# Swapping residues in an antibody against a mouse LCCL domain

## The starting design

The starting design was an antibody Fv modelled against the LCCL domain of mouse cysteine-rich secretory protein LCCL domain-containing 2. All structures and binding changes described here were computed, not observed in an experiment.

Target: MTQVVHCDTKMKDSCKGSTCNRYQCPAGCLSNKAKVFGSLFYESSSSICRAAIHYGVIDDRGGLVDVTRNGMVPFFVKSQKNGMESLSKYKPSSSF

Starting design: VH: QITLKESGPTLVKPTQTLTLTCTFSGFSLNNPRIYLSWIRQPPGKALEWLASILLLDQKVYNPSLKSRLTVTKDTSKNQVVLTMTNMDPVDTATYYCARGYVSRFDYWGQGTLVTVSS VL: DIQMTQSPSSLSTSVGDRVTITCRASQDVEKYLAWYQQKPGKAPKLLIYDATNLYSGVASRFSGSGSGTDFTFTISSLQPEDVATYFCQQNDGIPRTFGQGTKLEIK

Modelled complex:
Amino acid sequence: MTQVVHCDTKMKDSCKGSTCNRYQCPAGCLSNKAKVFGSLFYESSSSICRAAIHYGVIDDRGGLVDVTRNGMVPFFVKSQKNGMESLSKYKPSSSF
Amino acid sequence: QITLKESGPTLVKPTQTLTLTCTFSGFSLNNPRIYLSWIRQPPGKALEWLASILLLDQKVYNPSLKSRLTVTKDTSKNQVVLTMTNMDPVDTATYYCARGYVSRFDYWGQGTLVTVSS
Amino acid sequence: DIQMTQSPSSLSTSVGDRVTITCRASQDVEKYLAWYQQKPGKAPKLLIYDATNLYSGVASRFSGSGSGTDFTFTISSLQPEDVATYFCQQNDGIPRTFGQGTKLEIK
Repeated sequence: MTQVVHCDTKMKDSCKGSTCNRYQCPAGCLSNKAKVFGSLFYESSSSICRAAIHYGVIDDRGGLVDVTRNGMVPFFVKSQKNGMESLSKYKPSSSF
Repeated sequence: QITLKESGPTLVKPTQTLTLTCTFSGFSLNNPRIYLSWIRQPPGKALEWLASILLLDQKVYNPSLKSRLTVTKDTSKNQVVLTMTNMDPVDTATYYCARGYVSRFDYWGQGTLVTVSS
Repeated sequence: DIQMTQSPSSLSTSVGDRVTITCRASQDVEKYLAWYQQKPGKAPKLLIYDATNLYSGVASRFSGSGSGTDFTFTISSLQPEDVATYFCQQNDGIPRTFGQGTKLEIK
């Protein structure tokens, strides 16, 4: 099941009450200001599409994103990747 | 069976660089919930967390000591190495490596006492 | 840094007594607090994590409670093998910080 989302749609707010692992991201999310926490593993309050750009599965043209949810993770370490700087979060939190 | 063991010098002179190795077995650092940490305990004092190393070589350091610390990983040998520069007598402590799992340190090495003295 | 302050710093009681140790965080750490036991010359052992959860293989006489800034560790009936130093540790912030410890002895 593919869910169409916006640049600021957070993982934790997506697809409530159903299983969604595939998202359609719009173009232009690189310039959006929604937050991304982490690198390679992202905290669940992160923007789905901006995390996908940071990871490198899509670029600013958007596209399809497949997500795996990874449960509680102790540390989210910021990095600069693919034109975007993410943020750190050091408390245990849900991840994708 | 999860084990961790610290190795390295027991005596270091002031200003020298300390290098400690943690050799571990029974787990890997390929899971985002698992990490390996260096923690020290000065004699008679509280434990102090120094650094953690996560999967894919991500690292988190105690901010007060960050300029003095480097942690690296050798996955071929199941080893994590701590380097601490400019040692001072106040750095005399037992140094532990410990496995972290999310919100807890569940397995610890036996520790190694490092004395910093002229 | 989140400072962890324990009370009391030392305690001497009898076998079979109920032991209570408190830990206070300088800021809200939610439930992310662990308790450890350390015997002289030994590494710490994990007893309690996330404030209330008993770690696997740990005796049921050990328990923890609290959240936010105020936490309590309890031994319901002290045994001879419980002579050790006990300390708390928060996992909410960086640096991860430890209490100074409570030394428990038997009269």

The prefixes H: and L: mark the antibody's heavy and light chains, and residues without a prefix belong to the target. Numbering runs sequentially along each chain.

The antibody sat across a surface made mostly of loops. H:Y35, H:S52, H:L54, H:V60, L:I94 and L:R96 surrounded the ring of F75. The heavy chain also reached L40, F41, V77 and the strand bearing N70, M72 and V73. The light chain met Y90, K91 and P92, with L:E30 and L:D92 both forming salt bridges to K91.

Each variant was made from, and compared with, the best design so far, called the current lead.

## H:R33N

H:R33, in CDR-H1, hydrogen-bonded to the backbone of N70 and was swapped for the shorter, neutral asparagine. Under H:R33N, predicted binding was essentially unaffected, and the starting design remained the current lead.

The asparagine bonded to the backbones of both N70 and M72, while H:P32 gained contact with N70, and H:Q58 with S39 and F41. A positive charge was apparently dispensable here.

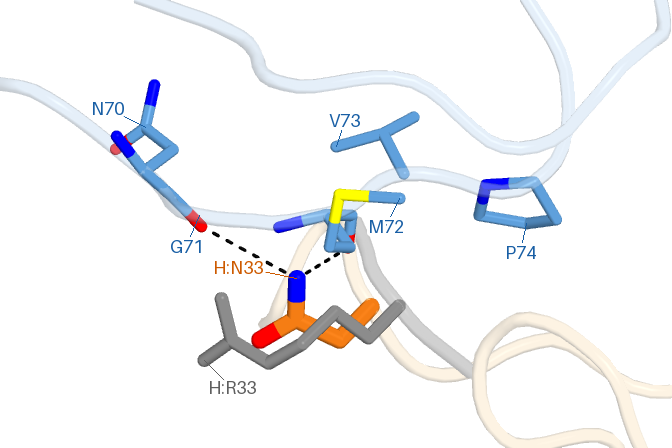
H:R33N beside N70 and M72, with the old side chain gray, the new one orange and the target's residues blue. Each close-up shows one of several predicted models, with close polar atoms joined by dashes; the text goes by what most predictions agree on, which may be fewer bonds.

## L:E30K and L:D92S

These swaps replaced both acidic partners of K91, one with lysine and one with serine. According to the prediction, the pair probably made no difference to binding, and it was not kept.

L:K30 lay against K91 despite their like charges, L:S92 only grazed the target, and L:Y32 gained contact with K91. Packing along the lysine's hydrocarbon stem may have offset the lost salt bridges.

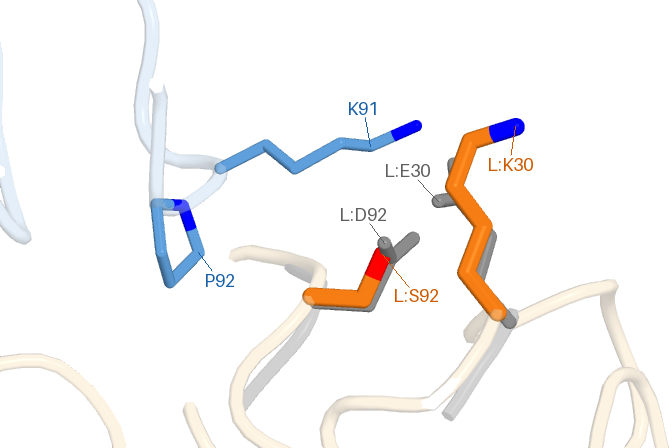
L:E30K and L:D92S near K91 and P92.

## H:R33K and H:L54F

Lysine replaced the arginine bonded to N70, and phenylalanine replaced a CDR-H2 leucine resting on F75. Modelled binding under these swaps was preserved, and the current lead stood.

H:K33 bonded to the N70 and M72 backbones, and H:F54 reached V77 as well as F75. The salt bridge from L:D92 to K91 disappeared, however, so gains and losses may have cancelled.

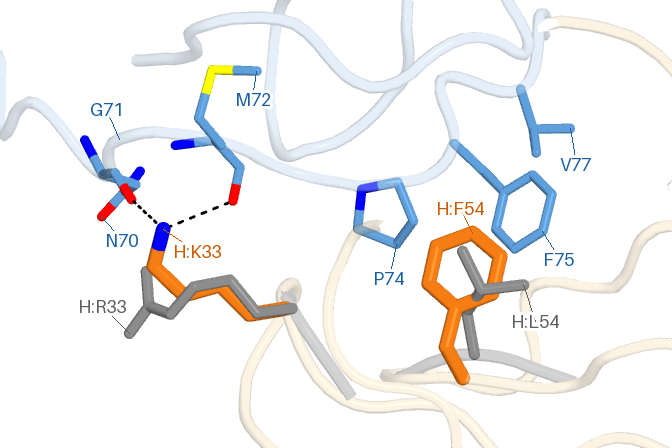
H:R33K and H:L54F with N70, M72, F75 and V77.

## H:Y35M and L:I94W

H:Y35, lying against P74 and F75, became methionine, while L:I94, against F75 and Y90, became tryptophan. Under this pair, predicted binding was worse, and both swaps were dropped.

The variant could not be placed reliably on the target. Losing a flat ring beside P74 or crowding F75 with a bulky indole could each have hurt.

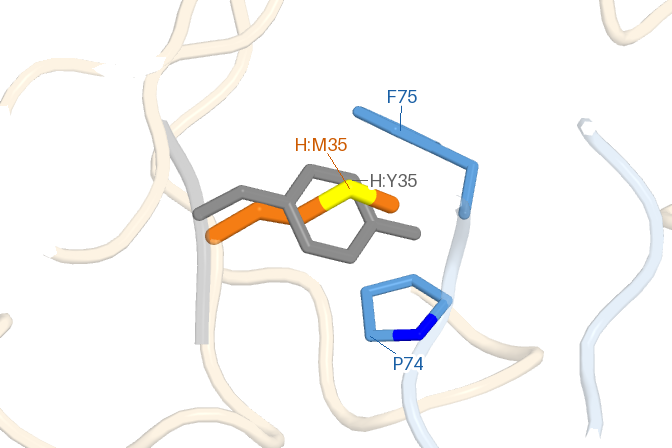
H:Y35M beside P74 and F75.

## H:R33K and L:D92S

This variant combined lysine in place of the arginine at N70 with serine in place of the aspartate at K91. The pair probably improved binding, though the computed gain was slight, and it became the current lead.

H:K33 bonded to the N70 and M72 backbones. L:S92 made little contact, but L:E30 and L:Y32 now packed against K91, perhaps making up for the missing acid. Neither swap was tried alone, so the credit could not be divided.

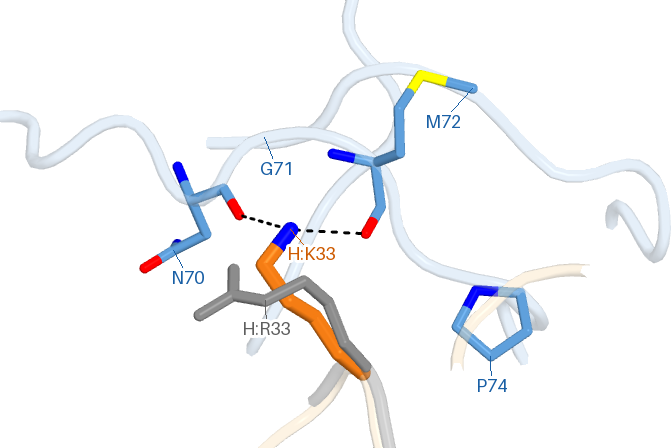
H:R33K beside N70 and M72.

## H:K33R and H:V60L

H:K33, bonded to N70 and M72, reverted to arginine, and H:V60, touching F75 and Y90, grew to leucine. Predicted binding under these swaps was impaired, so neither was kept.

No dependable structure of the complex emerged. Leucine may have been too long for the space beside the two rings, but the reversion could also have contributed.

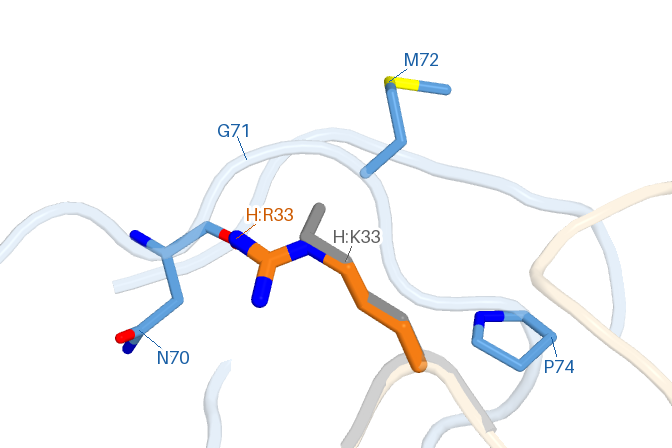
H:K33R near N70 and M72.

## H:L54E and L:Y32V

H:L54, on F75, became glutamate. L:Y32, which covered K91 and P92 and bonded to the P92 backbone, became valine. Under these swaps, computed binding was worse, and the current lead was retained.

H:E54 still met F75, whereas L:V32 kept only its packing on P92. Among other shifts, L:I94 and L:R96 stopped packing on F75. A charge beside a hydrophobic ring and the loss of a broad aromatic face were both plausible costs.

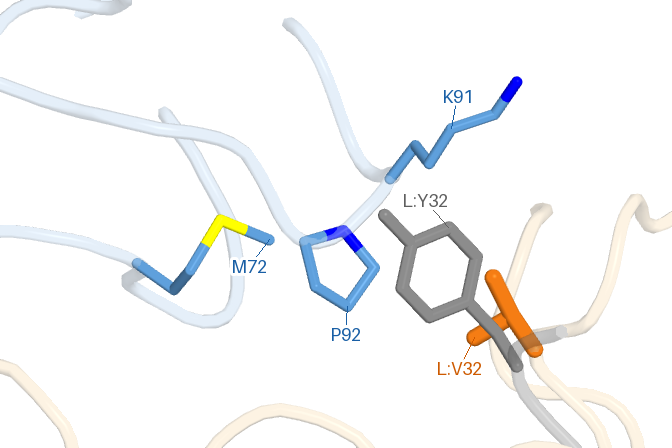
L:Y32V with M72, K91 and P92.

## H:V60M

The compact valine against F75 and Y90 was swapped for a long, flexible methionine. In the model, H:V60M probably impaired binding, and it was discarded.

Methionine touched the same rings, but contacts elsewhere were rearranged: H:P32 traded V73 for N70, and H:Q58 traded V77 for S39. The extra length may have nudged the heavy chain out of its preferred fit.

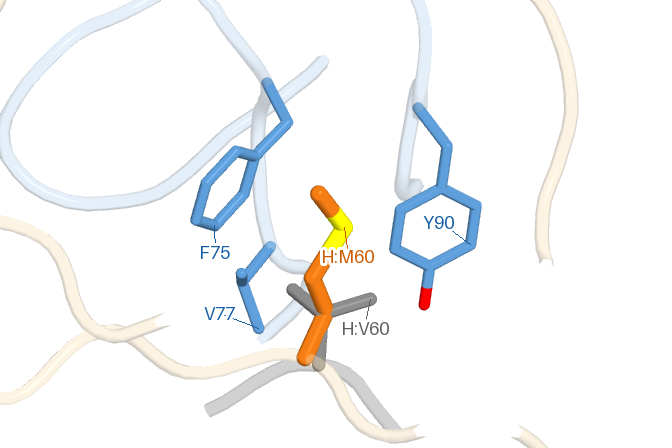
H:V60M among F75, V77 and Y90.

## H:P32Q and H:Q58K

Glutamine replaced the proline against F41 and V73, and lysine replaced the glutamine against V77. Binding under this pair was predicted to be impaired, and the current lead stayed.

Both new residues kept those partners, but H:S52 and L:I94 lost F75, and L:Y32 lost its bond to P92. Proline's rigidity may have helped to shape CDR-H1, although the added charge could equally have been responsible.

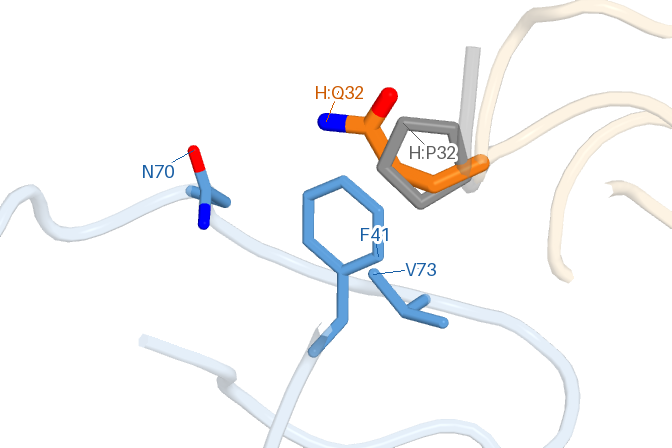
H:P32Q beside F41, N70 and V73.

## L:R96M

L:R96, in CDR-L3, bonded to the backbones of P74 and Y90 and leaned on F75. Under its swap to methionine, predicted binding was about the same, and the change was not adopted.

Methionine only brushed F75, and some neighbouring contacts with F75 and K91 vanished. The arginine's hydrogen bonds seemed to bring little net benefit, perhaps because stripping water from a charged group is costly.

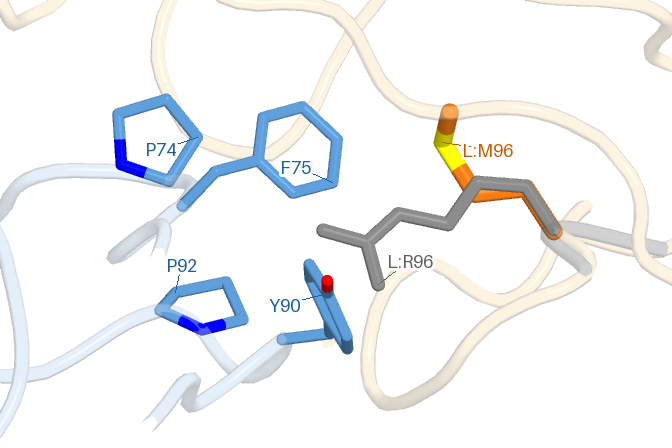
L:R96M with P74, F75 and Y90.

## H:L56A and L:Y32F

H:L56, resting on L40, was trimmed to alanine. L:Y32, lying over K91 and P92, became phenylalanine, which lacks tyrosine's hydroxyl. The prediction was that this pair probably improved binding, and it became the current lead.

H:A56 scarcely reached L40. L:F32 made no hydrogen bond to P92, but packed on M72 as well as K91 and P92. The benefit could have come from better seating of the ring, less bulk near L40, or both.

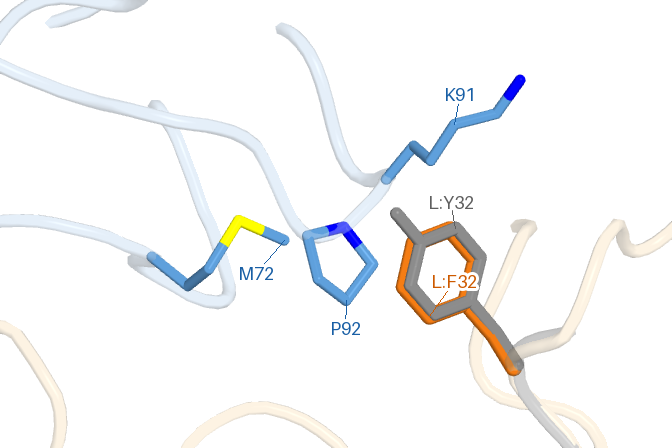
L:Y32F against M72, K91 and P92.

## L:F32Y

This swap returned the hydroxyl to the ring lying on M72, K91 and P92. Computed binding under L:F32Y was preserved, and the current lead kept phenylalanine.

Tyrosine held the same partners and regained its bond to P92. Since either ring served, H:L56A was the likelier source of the preceding gain, although its own contacts did not show why.

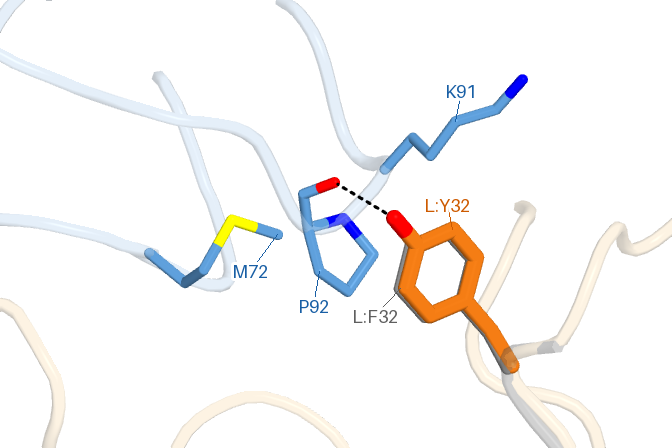
L:F32Y against M72, K91 and P92.

## L:N91V and L:S92I

L:N91 skimmed Y90 and P92, and L:S92 skimmed Y90 and K91. Under their swaps to valine and isoleucine, modelled binding was largely unaffected, and neither was carried forward.

L:V91 remained marginal. L:I92 packed on K91 while L:E30 ceased to, so one contact seemed simply to replace another.

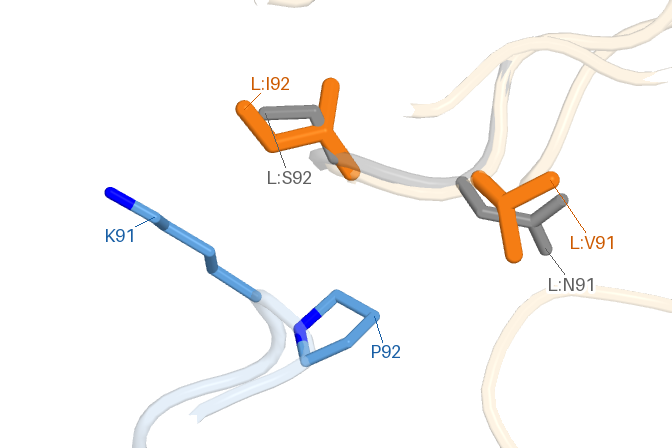
L:N91V and L:S92I near K91 and P92.

## H:K33R and L:F32Y

The lysine bonded to N70 and M72 and the phenylalanine on M72, K91 and P92 both reverted to their starting residues. By the model's estimate, this probably impaired binding, and the variant was set aside.

L:Y32 again bonded to P92, while H:R33 bonded to N70 but not M72. Because L:F32Y alone had been neutral, arginine was the likely liability. Its bulkier tip may have suited this spot less well, although bonding to M72 had not always brought a gain.

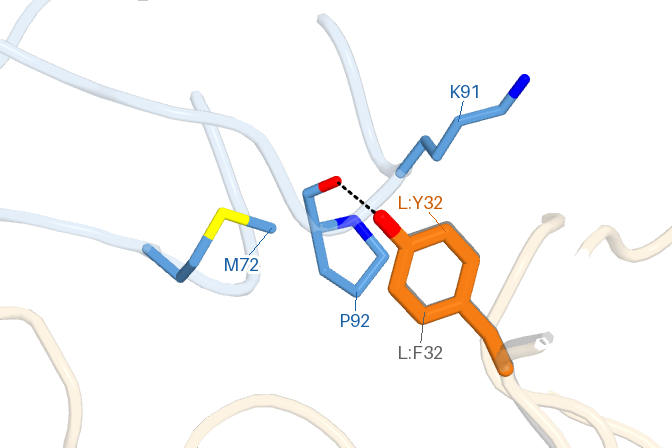
L:F32Y with M72, K91 and P92.

## H:L55I and L:R96W

H:L55, on F41, became isoleucine, and L:R96, contacting P74, F75 and Y90, became tryptophan. Predicted binding under these swaps was severely impaired, and both were rejected.

The antibody's placement was too uncertain for contacts to be read. A rigid indole may not have fitted near F75, but harm from isoleucine's different branching could not be excluded.

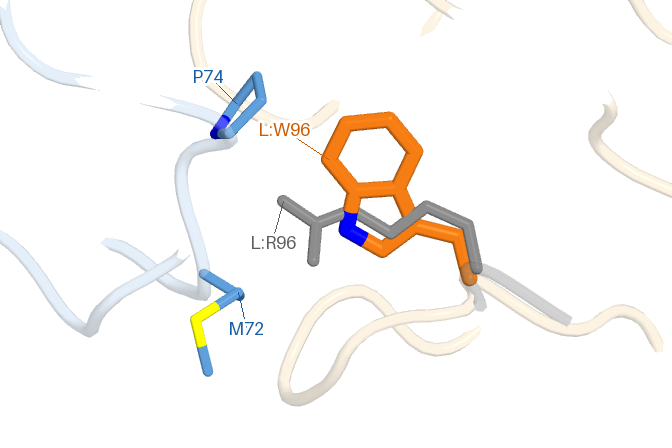
L:R96W near M72 and P74, with the old binder laid onto the new pose.

## L:R96S

The same arginine, with its backbone bonds to P74 and Y90 and its packing on F75, was cut back to serine. Under L:R96S, predicted binding was better, and this variant became the current lead.

Serine made no lasting contact with the target. H:K33 also lost its backbone bonds and H:S52 lost F75, so the contacts did not explain the gain. Relief of crowding was one possibility, consistent with the larger methionine having brought no benefit.

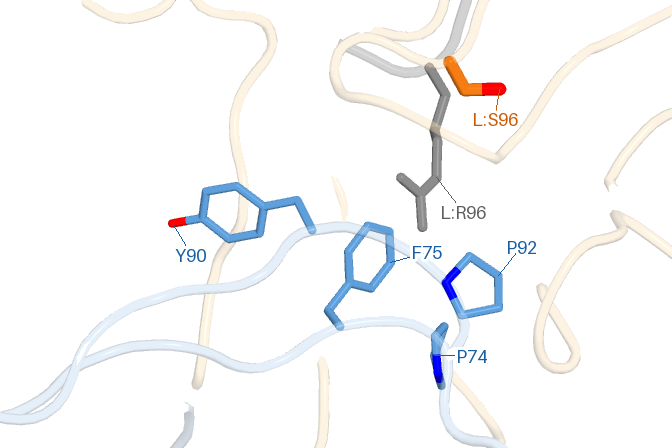
L:R96S with P74, F75 and Y90.

## L:E30Q

L:E30, the remaining salt-bridge partner of K91, became the similarly sized but neutral glutamine. L:E30Q probably impaired binding, by a large predicted margin, and glutamate was retained.

Glutamine still hydrogen-bonded to K91. H:V102 lost M72 and L:I94 lost F75, although H:K33 and H:S52 recovered their earlier contacts. The charge pair appeared important in this design. Yet L:E30K with L:D92S had been tolerated at the start, so its value likely depended on the surrounding residues.

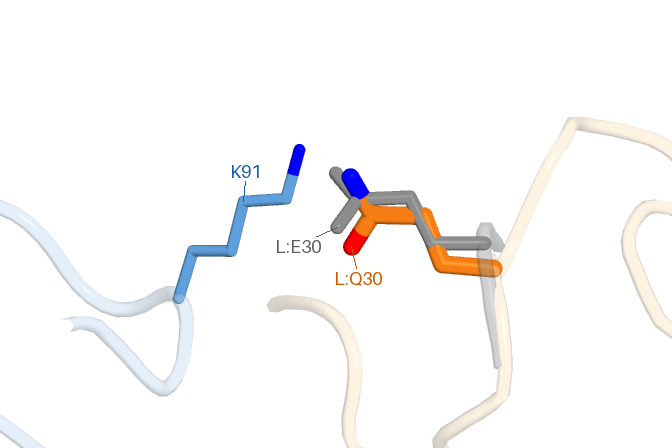
L:E30Q beside K91.

## L:I94Y

The isoleucine against F75 and Y90 was swapped for tyrosine. Computed binding under L:I94Y was greatly impaired, and the current lead was unchanged.

The model found no trustworthy arrangement for the complex. Together with the earlier variant carrying L:I94W, this suggested that the position had little room for an aromatic ring.

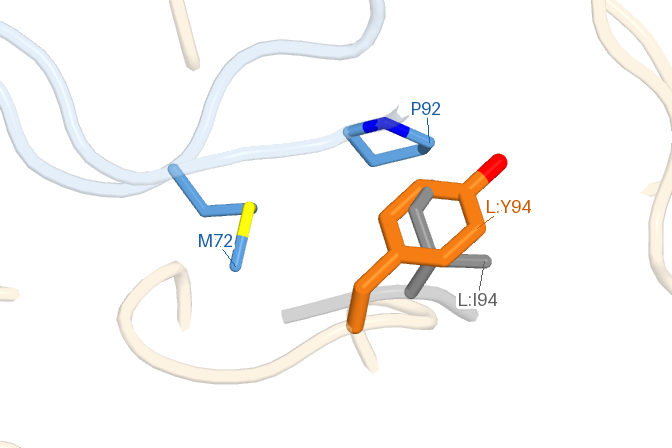
L:I94Y near M72 and P92, with the old binder laid onto the new pose.

## The final design

The best design carried H:R33K, H:L56A, L:Y32F, L:D92S and L:R96S. It was predicted to bind far better than the starting design, and its interface was modelled with confidence.

Final design: VH: QITLKESGPTLVKPTQTLTLTCTFSGFSLNNPKIYLSWIRQPPGKALEWLASILLADQKVYNPSLKSRLTVTKDTSKNQVVLTMTNMDPVDTATYYCARGYVSRFDYWGQGTLVTVSS VL: DIQMTQSPSSLSTSVGDRVTITCRASQDVEKFLAWYQQKPGKAPKLLIYDATNLYSGVASRFSGSGSGTDFTFTISSLQPEDVATYFCQQNSGIPSTFGQGTKLEIK

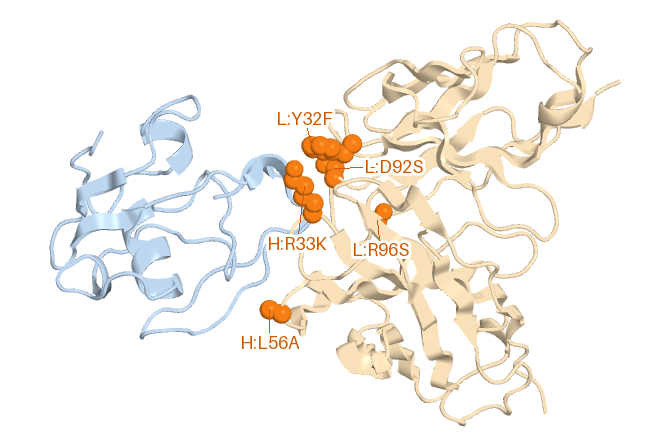
The final complex, with the target pale blue, the binder pale orange and the side chains that differ from the start as orange spheres.

## What this target wants from a binder

The predictions favored a close hydrophobic fit around F75, supplied by the ring of H:Y35 and the aliphatic H:L54, H:V60 and L:I94, with the last two also meeting Y90. H:P32 and H:L55 covered F41, H:Q58 lay on V77, and H:V102 met M72 and P92. Beside P92 they favored phenylalanine or tyrosine at L:32, and in the final setting an acid at L:30 to pair with K91.

Elsewhere, less bulk was favored: serine at L:96 and, on less direct evidence, alanine at H:56 and lysine over arginine at H:33. Extra contacts and hydrogen bonds were an unreliable guide to predicted binding.

The clearest swaps to avoid were methionine at H:60, tyrosine at L:94 and glutamine at L:30. Removing the ring at H:35 or L:32, adding charge at H:54 or H:58, replacing H:P32 or H:L55, and putting tryptophan at L:94 or L:96 also called for caution, although each was tested only alongside another swap.